# Designing a minibinder for an immunoglobulin domain-containing protein

The target was an immunoglobulin domain-containing protein from Characiphysae.

Target sequence: MQVRAFTGVWLQTWVNPPACGVLGKQCWGVTYTPKHVCALKGSSVDLFCSYKYPGGHTVTESFWFITEQQVGIEPVDVRVEEEYEGRVQYRQSSQNDCSMTITHLRESDAHTYRFRFHTDSTAGKYTGRPGVSLSVTGNVV

Starting binder sequence: MLEQLQAMSEEELRKLLEKLLKKAKEIEQLDDEAEKIVKAVDRAFKSGKASKEQLIQMIRIIQDIIY

Predicted starting complex, target first:
């Protein structure tokens, strides 16, 4: 650890975890925790997610999508879906945080959601499987 | 998606599967099991003997691998 300024500046060099140092397939990944979520209609839910990729790459685009999309078409970012207008926030609390919040849950939100990211490499596109399966239940009374 | 595929002609399904197989082969980071599945589907597709029902199943499998 190194102090980079004489006064008034806090050291930040420890907080950047290294890019994945393992070569090959093991450096690519998306982790969902948990993979199954059940939440009440009208409430809010967090879909927790983190991801990794090899050093020397830059993420150029990233998004969540619903797995029940039309076949043969690139998946659509759920943020642009009209049904989700104003109800989706990507957390991005850290460099590798892909967590998403959905508010005012509807029964029609019950889907499997996956995270996908693109890098500056033409072959470096990755989708995390299996995703998060969301169940939405009505009132239990 | 199943309703989409069931409404398509056999010719349209073949074109769609060919497109999806091309995309799957471009994925650098497929795990070994997924790579085996892509190769098996590609071989079965190229035989030219897949029924409409089989084409639909192959499309669903490859779609799930890509996305």
């Amino acid at each position: 650890m190194q102090v980079r300024a004489f006064t008034g500046v806090w050291l930040q060099t420890w907080v950047n975890p290294p890019a994945c140092g393992v070569l090959g397939k093991q450096c690519w990944g998306v982790t969902y925790t948990p993979k199954h979520v059940c939440a009440l209609k009208g409430s809010s839910v967090d879909l927790f997610c983190s991801y990794k990729y090899p050093g020397g790459h830059t993420v150029t685009e990233s998004f969540w999508f619903i797995t029940e999309q039309q076949v043969g078409i690139e998946p659509v970012d759920v943020r642009v879906e009209e049904e989700y207008e104003g109800r989706v926030q990507y957390r991005q609390s850290s460099q590798n945080d892909c967590s998403m919040t959905i508010t005012h849950l509807r029964e029609s939100d019950a889907h499997t959601y996956r995270f996908r990211f693109h890098t500056d490499s033409t072959a470096g596109k990755y989708t995390g499987r299996p995703g998060v399966s969301l169940s939405v239940t009505g009132n239990v009374v | 998606m199943l309703e989409q595929l069931q409404a398509m002609s056999e010719e349209e399904l073949r074109k769609l599967l060919e497109k999806l197989l091309k995309k799957a082969k471009e994925i650098e980071q497929l795990d070994d099991e997924a790579e085996k599945i892509v190769k098996a589907v590609d071989r079965a597709f190229k035989s030219g003997k897949a029924s409409k029902e089989q084409l639909i199943q192959m499309i669903r499998i490859i779609q799930d691998i890509i996305y």

All structures were computed models of the target–binder complex, and all binding outcomes were predictions from them, not measurements.

## Helix 2 and the loop that follows it

Round 1 tested K19→A. Carrying this mutation, the binder was predicted to bind about as strongly as the starting design, which remained the working design. K19, in the binder's helix 2, had hydrogen-bonded to the backbone of target G72, while alanine made no lasting contact. Binder Q29 gained a bond to the backbone of target A123. Either the lysine's bond was worth little or the new one made up for it.

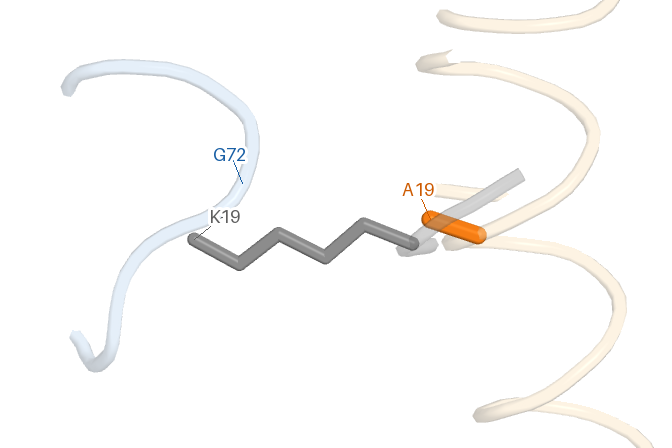
K19→A beside target G72, with the old side chain in gray, the new one in orange and the target in blue. In every panel, a dashed line is a polar contact in that particular model; only those that persist from model to model count as bonds in the text.

In round 2, L16→K + Q29→P weakened predicted affinity and was dropped. Binder L16 had rested against target V71, and loop residue Q29 against target W28 and Y126. The variant could not be placed reliably on the target. Lysine brings charge to a hydrophobic contact and proline restricts the backbone, so either could have been responsible.

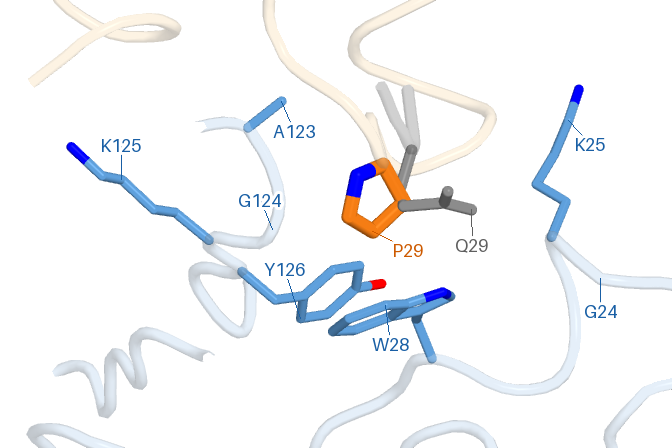
Q29→P near target W28, K125 and Y126.

Round 3 introduced Q29→N alone, which outperformed the working design in predicted binding and was carried forward. Asparagine kept the packing against target W28 and Y126 and added a hydrogen bond to the backbone of target K125. Being one carbon shorter than glutamine, it probably held its amide at a better distance from that strand.

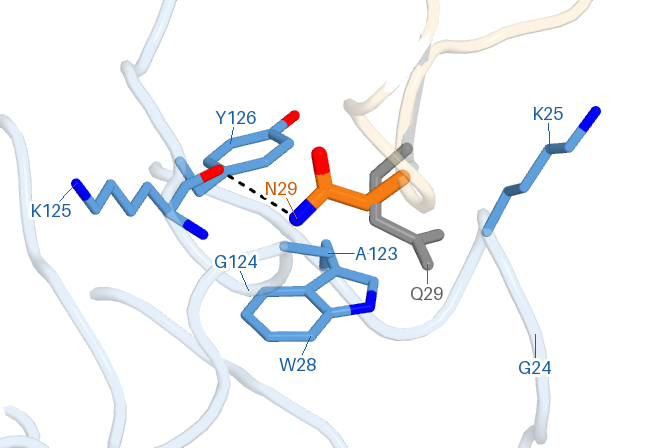
Q29→N among target W28, K125 and Y126.

Round 4 tried M1→E + E28→L. The modeled interaction was much weaker than that of the working design, and the pair was discarded. Binder M1 had lain against target V71 and binder E28 against target A123, but the variant had no dependable pose. Putting a carboxylate beside valine was a plausible cost, though the two mutations could not be separated.

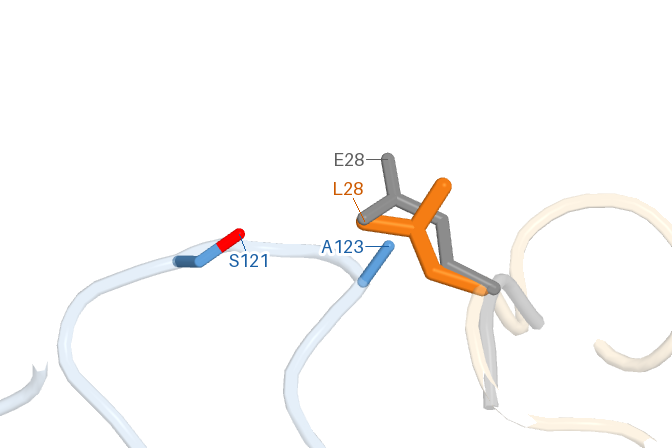
E28→L near target S121 and A123.

## Around the target's E68–G72 loop and K25

In round 5, Q63→N improved predicted affinity and joined the working design. Q63, in the binder's helix 4, had simply packed against target V71. Asparagine kept that contact and hydrogen-bonded to the target backbone on either side, at Q70 and G72. Binder K23 and Y67 also gained bonds to the G72 backbone, and binder R60 formed a salt bridge with target E68. Binder Q4 let go of V71, and K19 of G72. The shorter amide apparently let helix 4 settle more favorably against this loop.

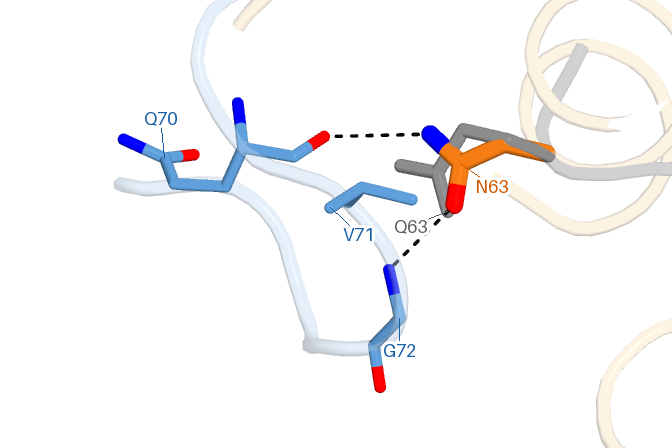
Q63→N beside target Q70, V71 and G72.

The round 6 binder, carrying L30→H, underperformed the working design in predicted binding and was set aside. Leucine and histidine alike only grazed target K25. The losses came elsewhere: the bonds from binder K23 and Y67 to target G72, and the bridge from binder R60 to target E68. The leucine may have supported the binder's own shape, since its direct contact did not explain the result.

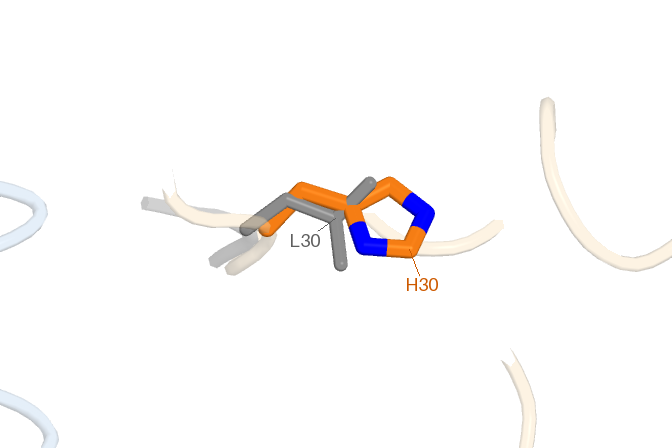
L30→H, with no target residue close enough to be drawn.

With L5→F in round 7, the binder was predicted to form a weaker interaction, so leucine stayed. The larger ring turned a glancing touch from helix 1 into packing against target V71, and the backbone of binder Y67 gained a bond to target R114. However, binder N63, D64 and Y67 lost hydrogen bonds to target Q70, R129 and G72, respectively. Extra bulk at V71 seemed to disturb the fit nearby.

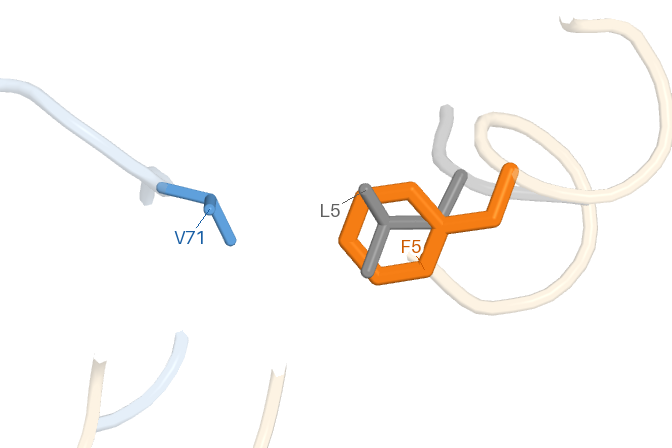
L5→F next to target V71.

In round 8, Q4→V + E28→T raised predicted affinity, and both mutations were kept. Binder Q4 had by then only brushed target V71, and valine made no steady contact. Binder E28 had packed against target A123, whereas threonine lightly touched A123 and target K25. These contacts did not explain the gain, and neither mutation was tested alone.

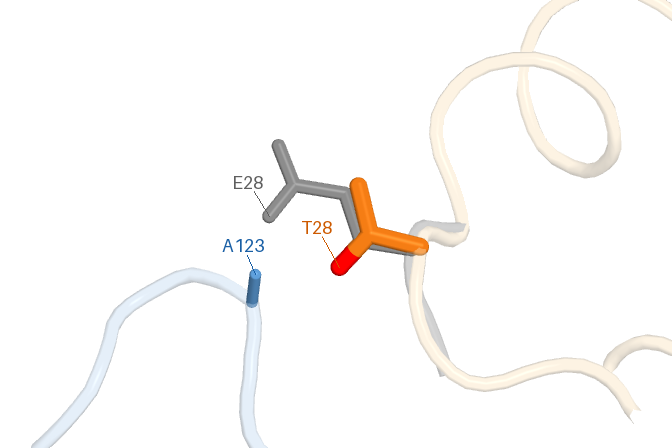
E28→T near target A123.

Round 9 produced a binder with R60→Y, which fell far short of the working design in predicted binding and was rejected. The arginine in helix 4 had formed a salt bridge with target E68, while the neutral tyrosine just skimmed target V71. Binder M1 also lost its packing on E68, and binder K23 and N63 lost bonds to target G72 and Q70. The charge pair probably helped hold this whole loop against the binder.

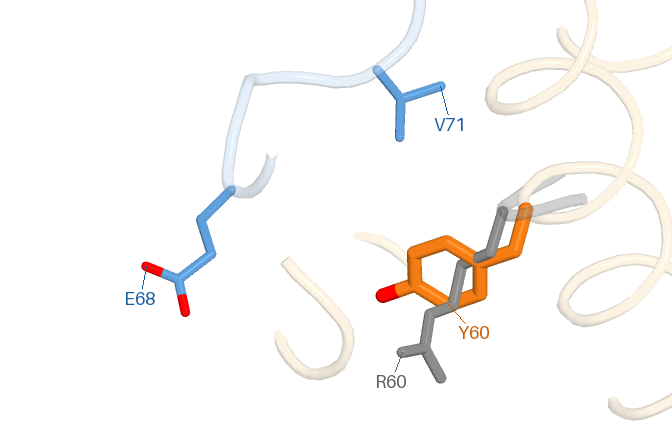
R60→Y near target E68 and V71.

## The binder's 28–30 loop and N terminus

Carrying N29→L + L30→W in round 10, the binder had a far weaker modeled interaction, and neither mutation was retained. Binder N29 had packed on target W28 and bonded to the target's K125 backbone, but leucine held no contact. Tryptophan, replacing a leucine that scarcely reached target K25, took over that bond and packed against target W28, G124 and Y126. Binder K23 lost its bond to target G72. Reaching the same patch from the neighboring position may have strained the binder's loop.

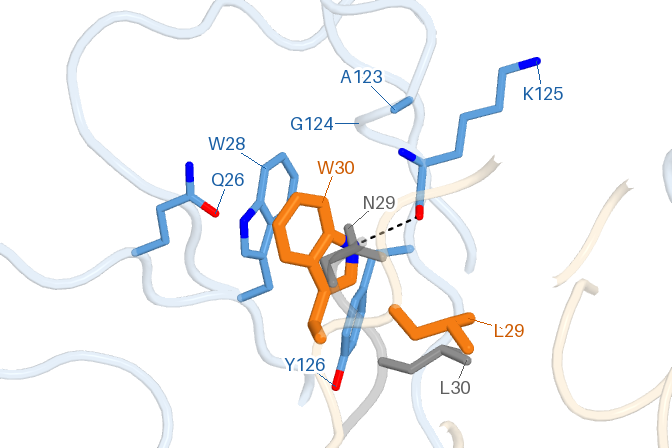
N29→L + L30→W near target W28, G124, K125 and Y126.

In round 11, M1→Q + L5→F lowered predicted affinity and was dropped. Glutamine traded methionine's packing on target E68 and V71 for a hydrogen bond to the backbone of target Q69. Phenylalanine again pressed on V71, while binder L16 lost its contact there, and binder K23 and N63 lost bonds to target G72 and Q70. Because L5→F had already been unfavorable alone, the effect of M1→Q remained unclear.

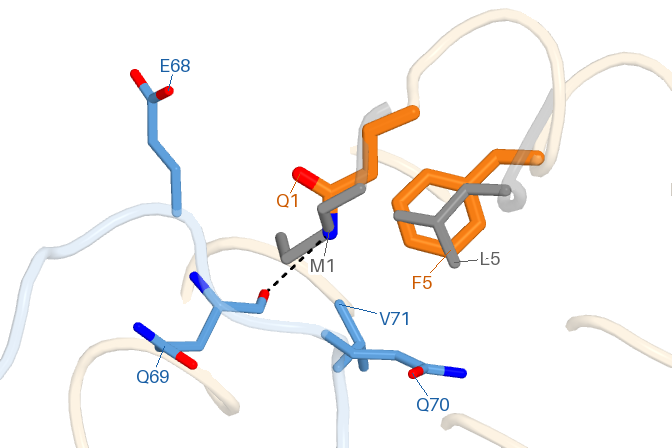
M1→Q + L5→F along target E68, Q69, Q70 and V71.

## Contacts with the target's charged residues and V71

The round 12 binder, with I61→A + D64→N, surpassed the working design in predicted binding and replaced it. Both positions lay in helix 4, and position 61 had no steady target contact before or after. D64 had formed a salt bridge with target R114 and a backbone hydrogen bond to target R129. N64 instead packed against target E68 and bonded through its own backbone to R114. Removing a negative charge near E68 may have outweighed the lost bridge, but the alanine could also have contributed.

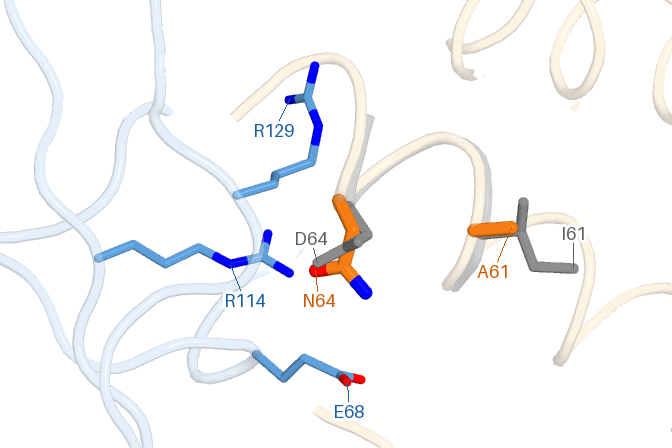
I61→A + D64→N near target E68, R114 and R129.

Round 13 applied L5→F to this updated binder. The predicted interaction was weaker than that of the working design, which kept its leucine. Phenylalanine once more packed against target V71, and this time binder M1 and N64 lost their packing on target E68. In each setting tried, the ring gained its own contact while others along the same target loop gave way, suggesting crowding.

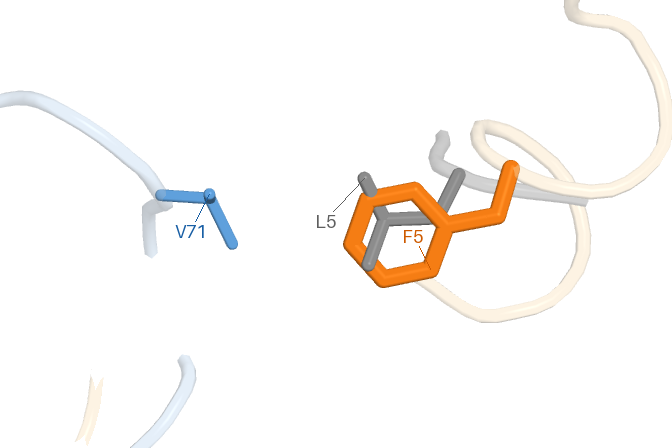
L5→F beside target V71.

In round 14, M1→R + N29→W sharply reduced predicted affinity and was discarded. Arginine hydrogen-bonded to target Q69 but gave up methionine's packing on target E68 and V71. Tryptophan kept asparagine's contact with target W28 and its bond to the K125 backbone, adding packing on target K125 and Y126.

Binder N64 gained a bond to target R114, and binder Y67 packed on target R116. Meanwhile, binder L16, N64 and I65 lost contacts with target V71, E68 and R129, respectively. Either mutation might have shifted the binder, and the fuller contact at position 29 did not rescue the pair.

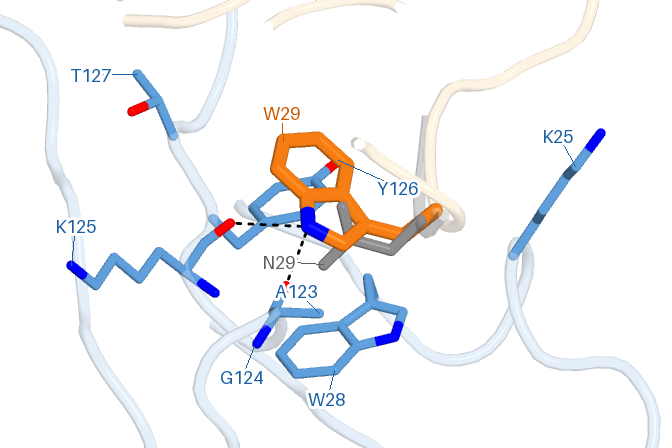
N29→W among target W28, K125 and Y126.

Round 15 gave a binder with D32→N, which roughly matched the working design in predicted binding and was not adopted. In helix 3, aspartate's salt bridge with target K25 became a neutral hydrogen bond to the same lysine, and binder M1 gained packing on target Q69. A polar partner for K25 seemed sufficient here, even without a charge.

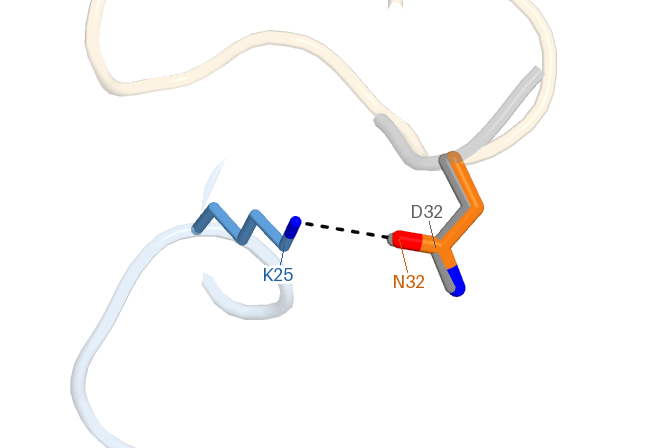
D32→N facing target K25.

## Helix 4 and the C terminus

Carrying I65→Y in round 16, the binder was expected to interact less strongly than the working design, so isoleucine stayed. Binder I65 had bonded through its backbone to target R129, whereas tyrosine packed against that arginine. Binder N64 gained a bond to target R114 but lost its packing on target E68, and binder I66 lost its backbone bond to target R116. The ring probably displaced the end of the helix from the target's arginines.

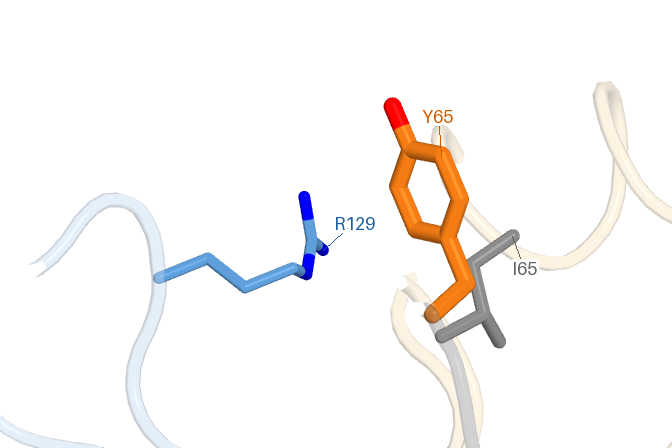
I65→Y beside target R129.

In round 17, L30→G + Q54→E greatly weakened predicted affinity and was rejected. Binder L30 had only a marginal contact with target K25, and Q54 in helix 4 had no steady one. The variant yielded no trustworthy pose, and the old contacts offered little explanation. Glycine could have loosened the binder's loop, though the added charge could not be ruled out.

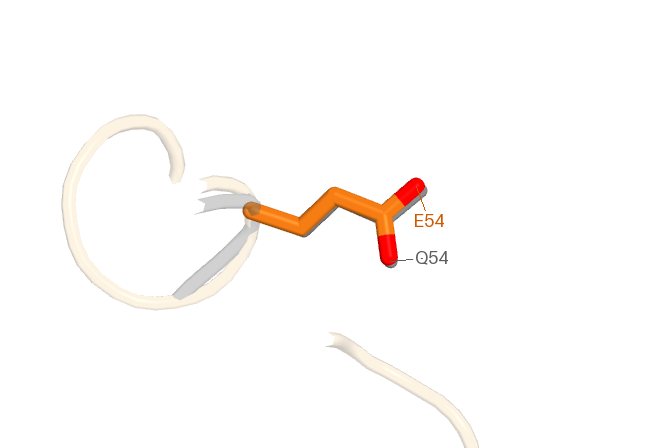
Q54→E, with the variant laid onto the earlier design's pose and no target residue close enough to be drawn.

The round 18 binder, bearing I59→F + Y67→M, fell well below the working design in predicted binding and was dropped. Binder I59 had merely grazed target V71. The binder's terminal Y67 had packed along target G72, I73, E74 and P75, hydrogen-bonded to the G72 backbone, and bonded through its own backbone to target T127. The variant's placement was uncertain. Methionine lacks both the ring and the hydroxyl, a likely cost, although the added bulk at position 59 may also have mattered.

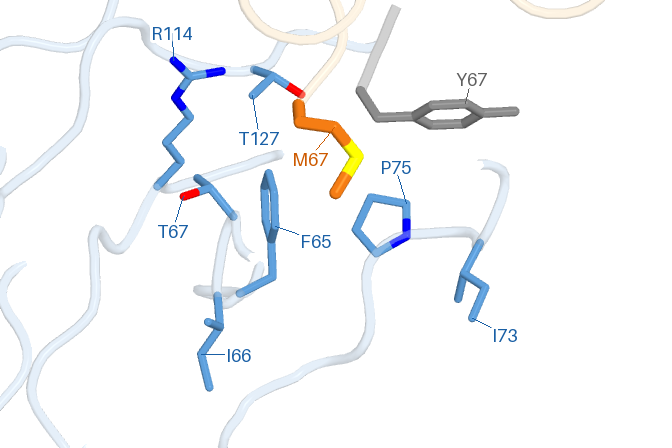
Y67→M near target F65, I73, P75, R114 and T127.

With Y67→R alone in round 19, the modeled interaction was far weaker, and the working design kept its tyrosine. No reliable pose emerged to compare with tyrosine's fit along target G72 to P75. Arginine can donate hydrogen bonds, but it is flexible and positively charged, probably a poor substitute for an aromatic ring beside target I73 and P75 and near target R116.

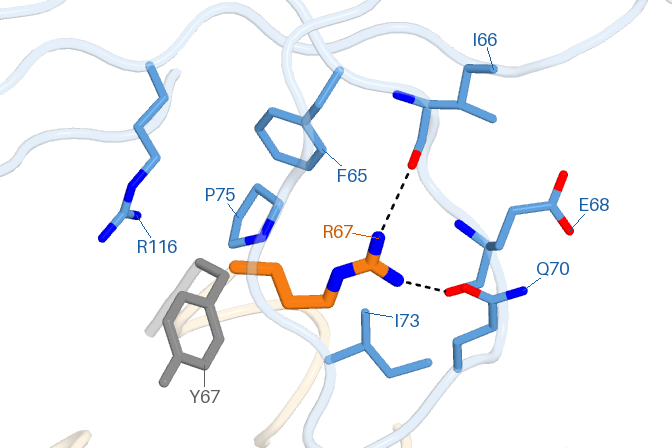
Y67→R near target F65, I73, P75 and R116.

## What the target wanted from a binder

The best design was the one reached in round 12, carrying Q4→V + E28→T + Q29→N + I61→A + Q63→N + D64→N. It was predicted to bind far better than the starting design, with a confidently modeled interface.

Final binder sequence: MLEVLQAMSEEELRKLLEKLLKKAKEITNLDDEAEKIVKAVDRAFKSGKASKEQLIQMIRAINNIIY

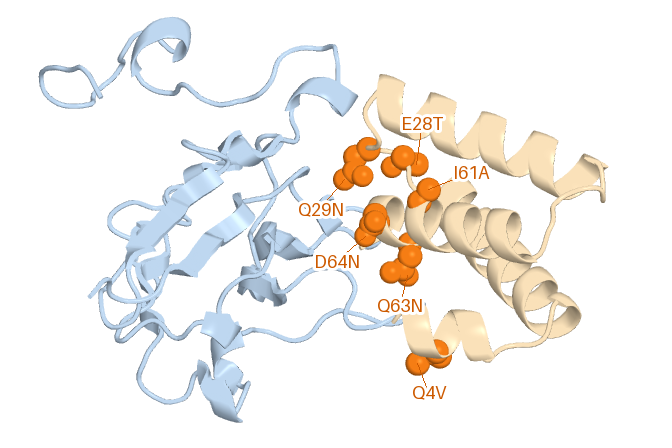
The whole final complex, with the target in pale blue, the binder in pale orange and the side chains that differ from the start as orange spheres.

The predictions favored an interface centered on the target's E68–P75 loop. On the binder, this called for a positive charge at 60 to pair with target E68, a short amide at 63 to bond to the backbone around V71, and tyrosine at 67 to lie along G72–P75. Hydrophobic M1 and L16 covered V71, while the backbone of binder residues 64–66 bonded to target R114, R129 and R116. Asparagine at 64 was favored in combination with alanine at 61.

At the other patch, the predictions favored asparagine at binder position 29, against target W28 and the K125 backbone. Binder D32 and E35 paired with target K25, although a neutral amide served about as well at 32.

The changes to avoid were aromatic rings at binder positions 5, 60 and 65, and replacement of Y67. Every variant that altered M1 or L30 was also predicted to bind worse, though most carried a second mutation. Overall, the predictions favored short polar side chains that reached the target's backbone over larger ones that gained local packing at the expense of neighboring contacts.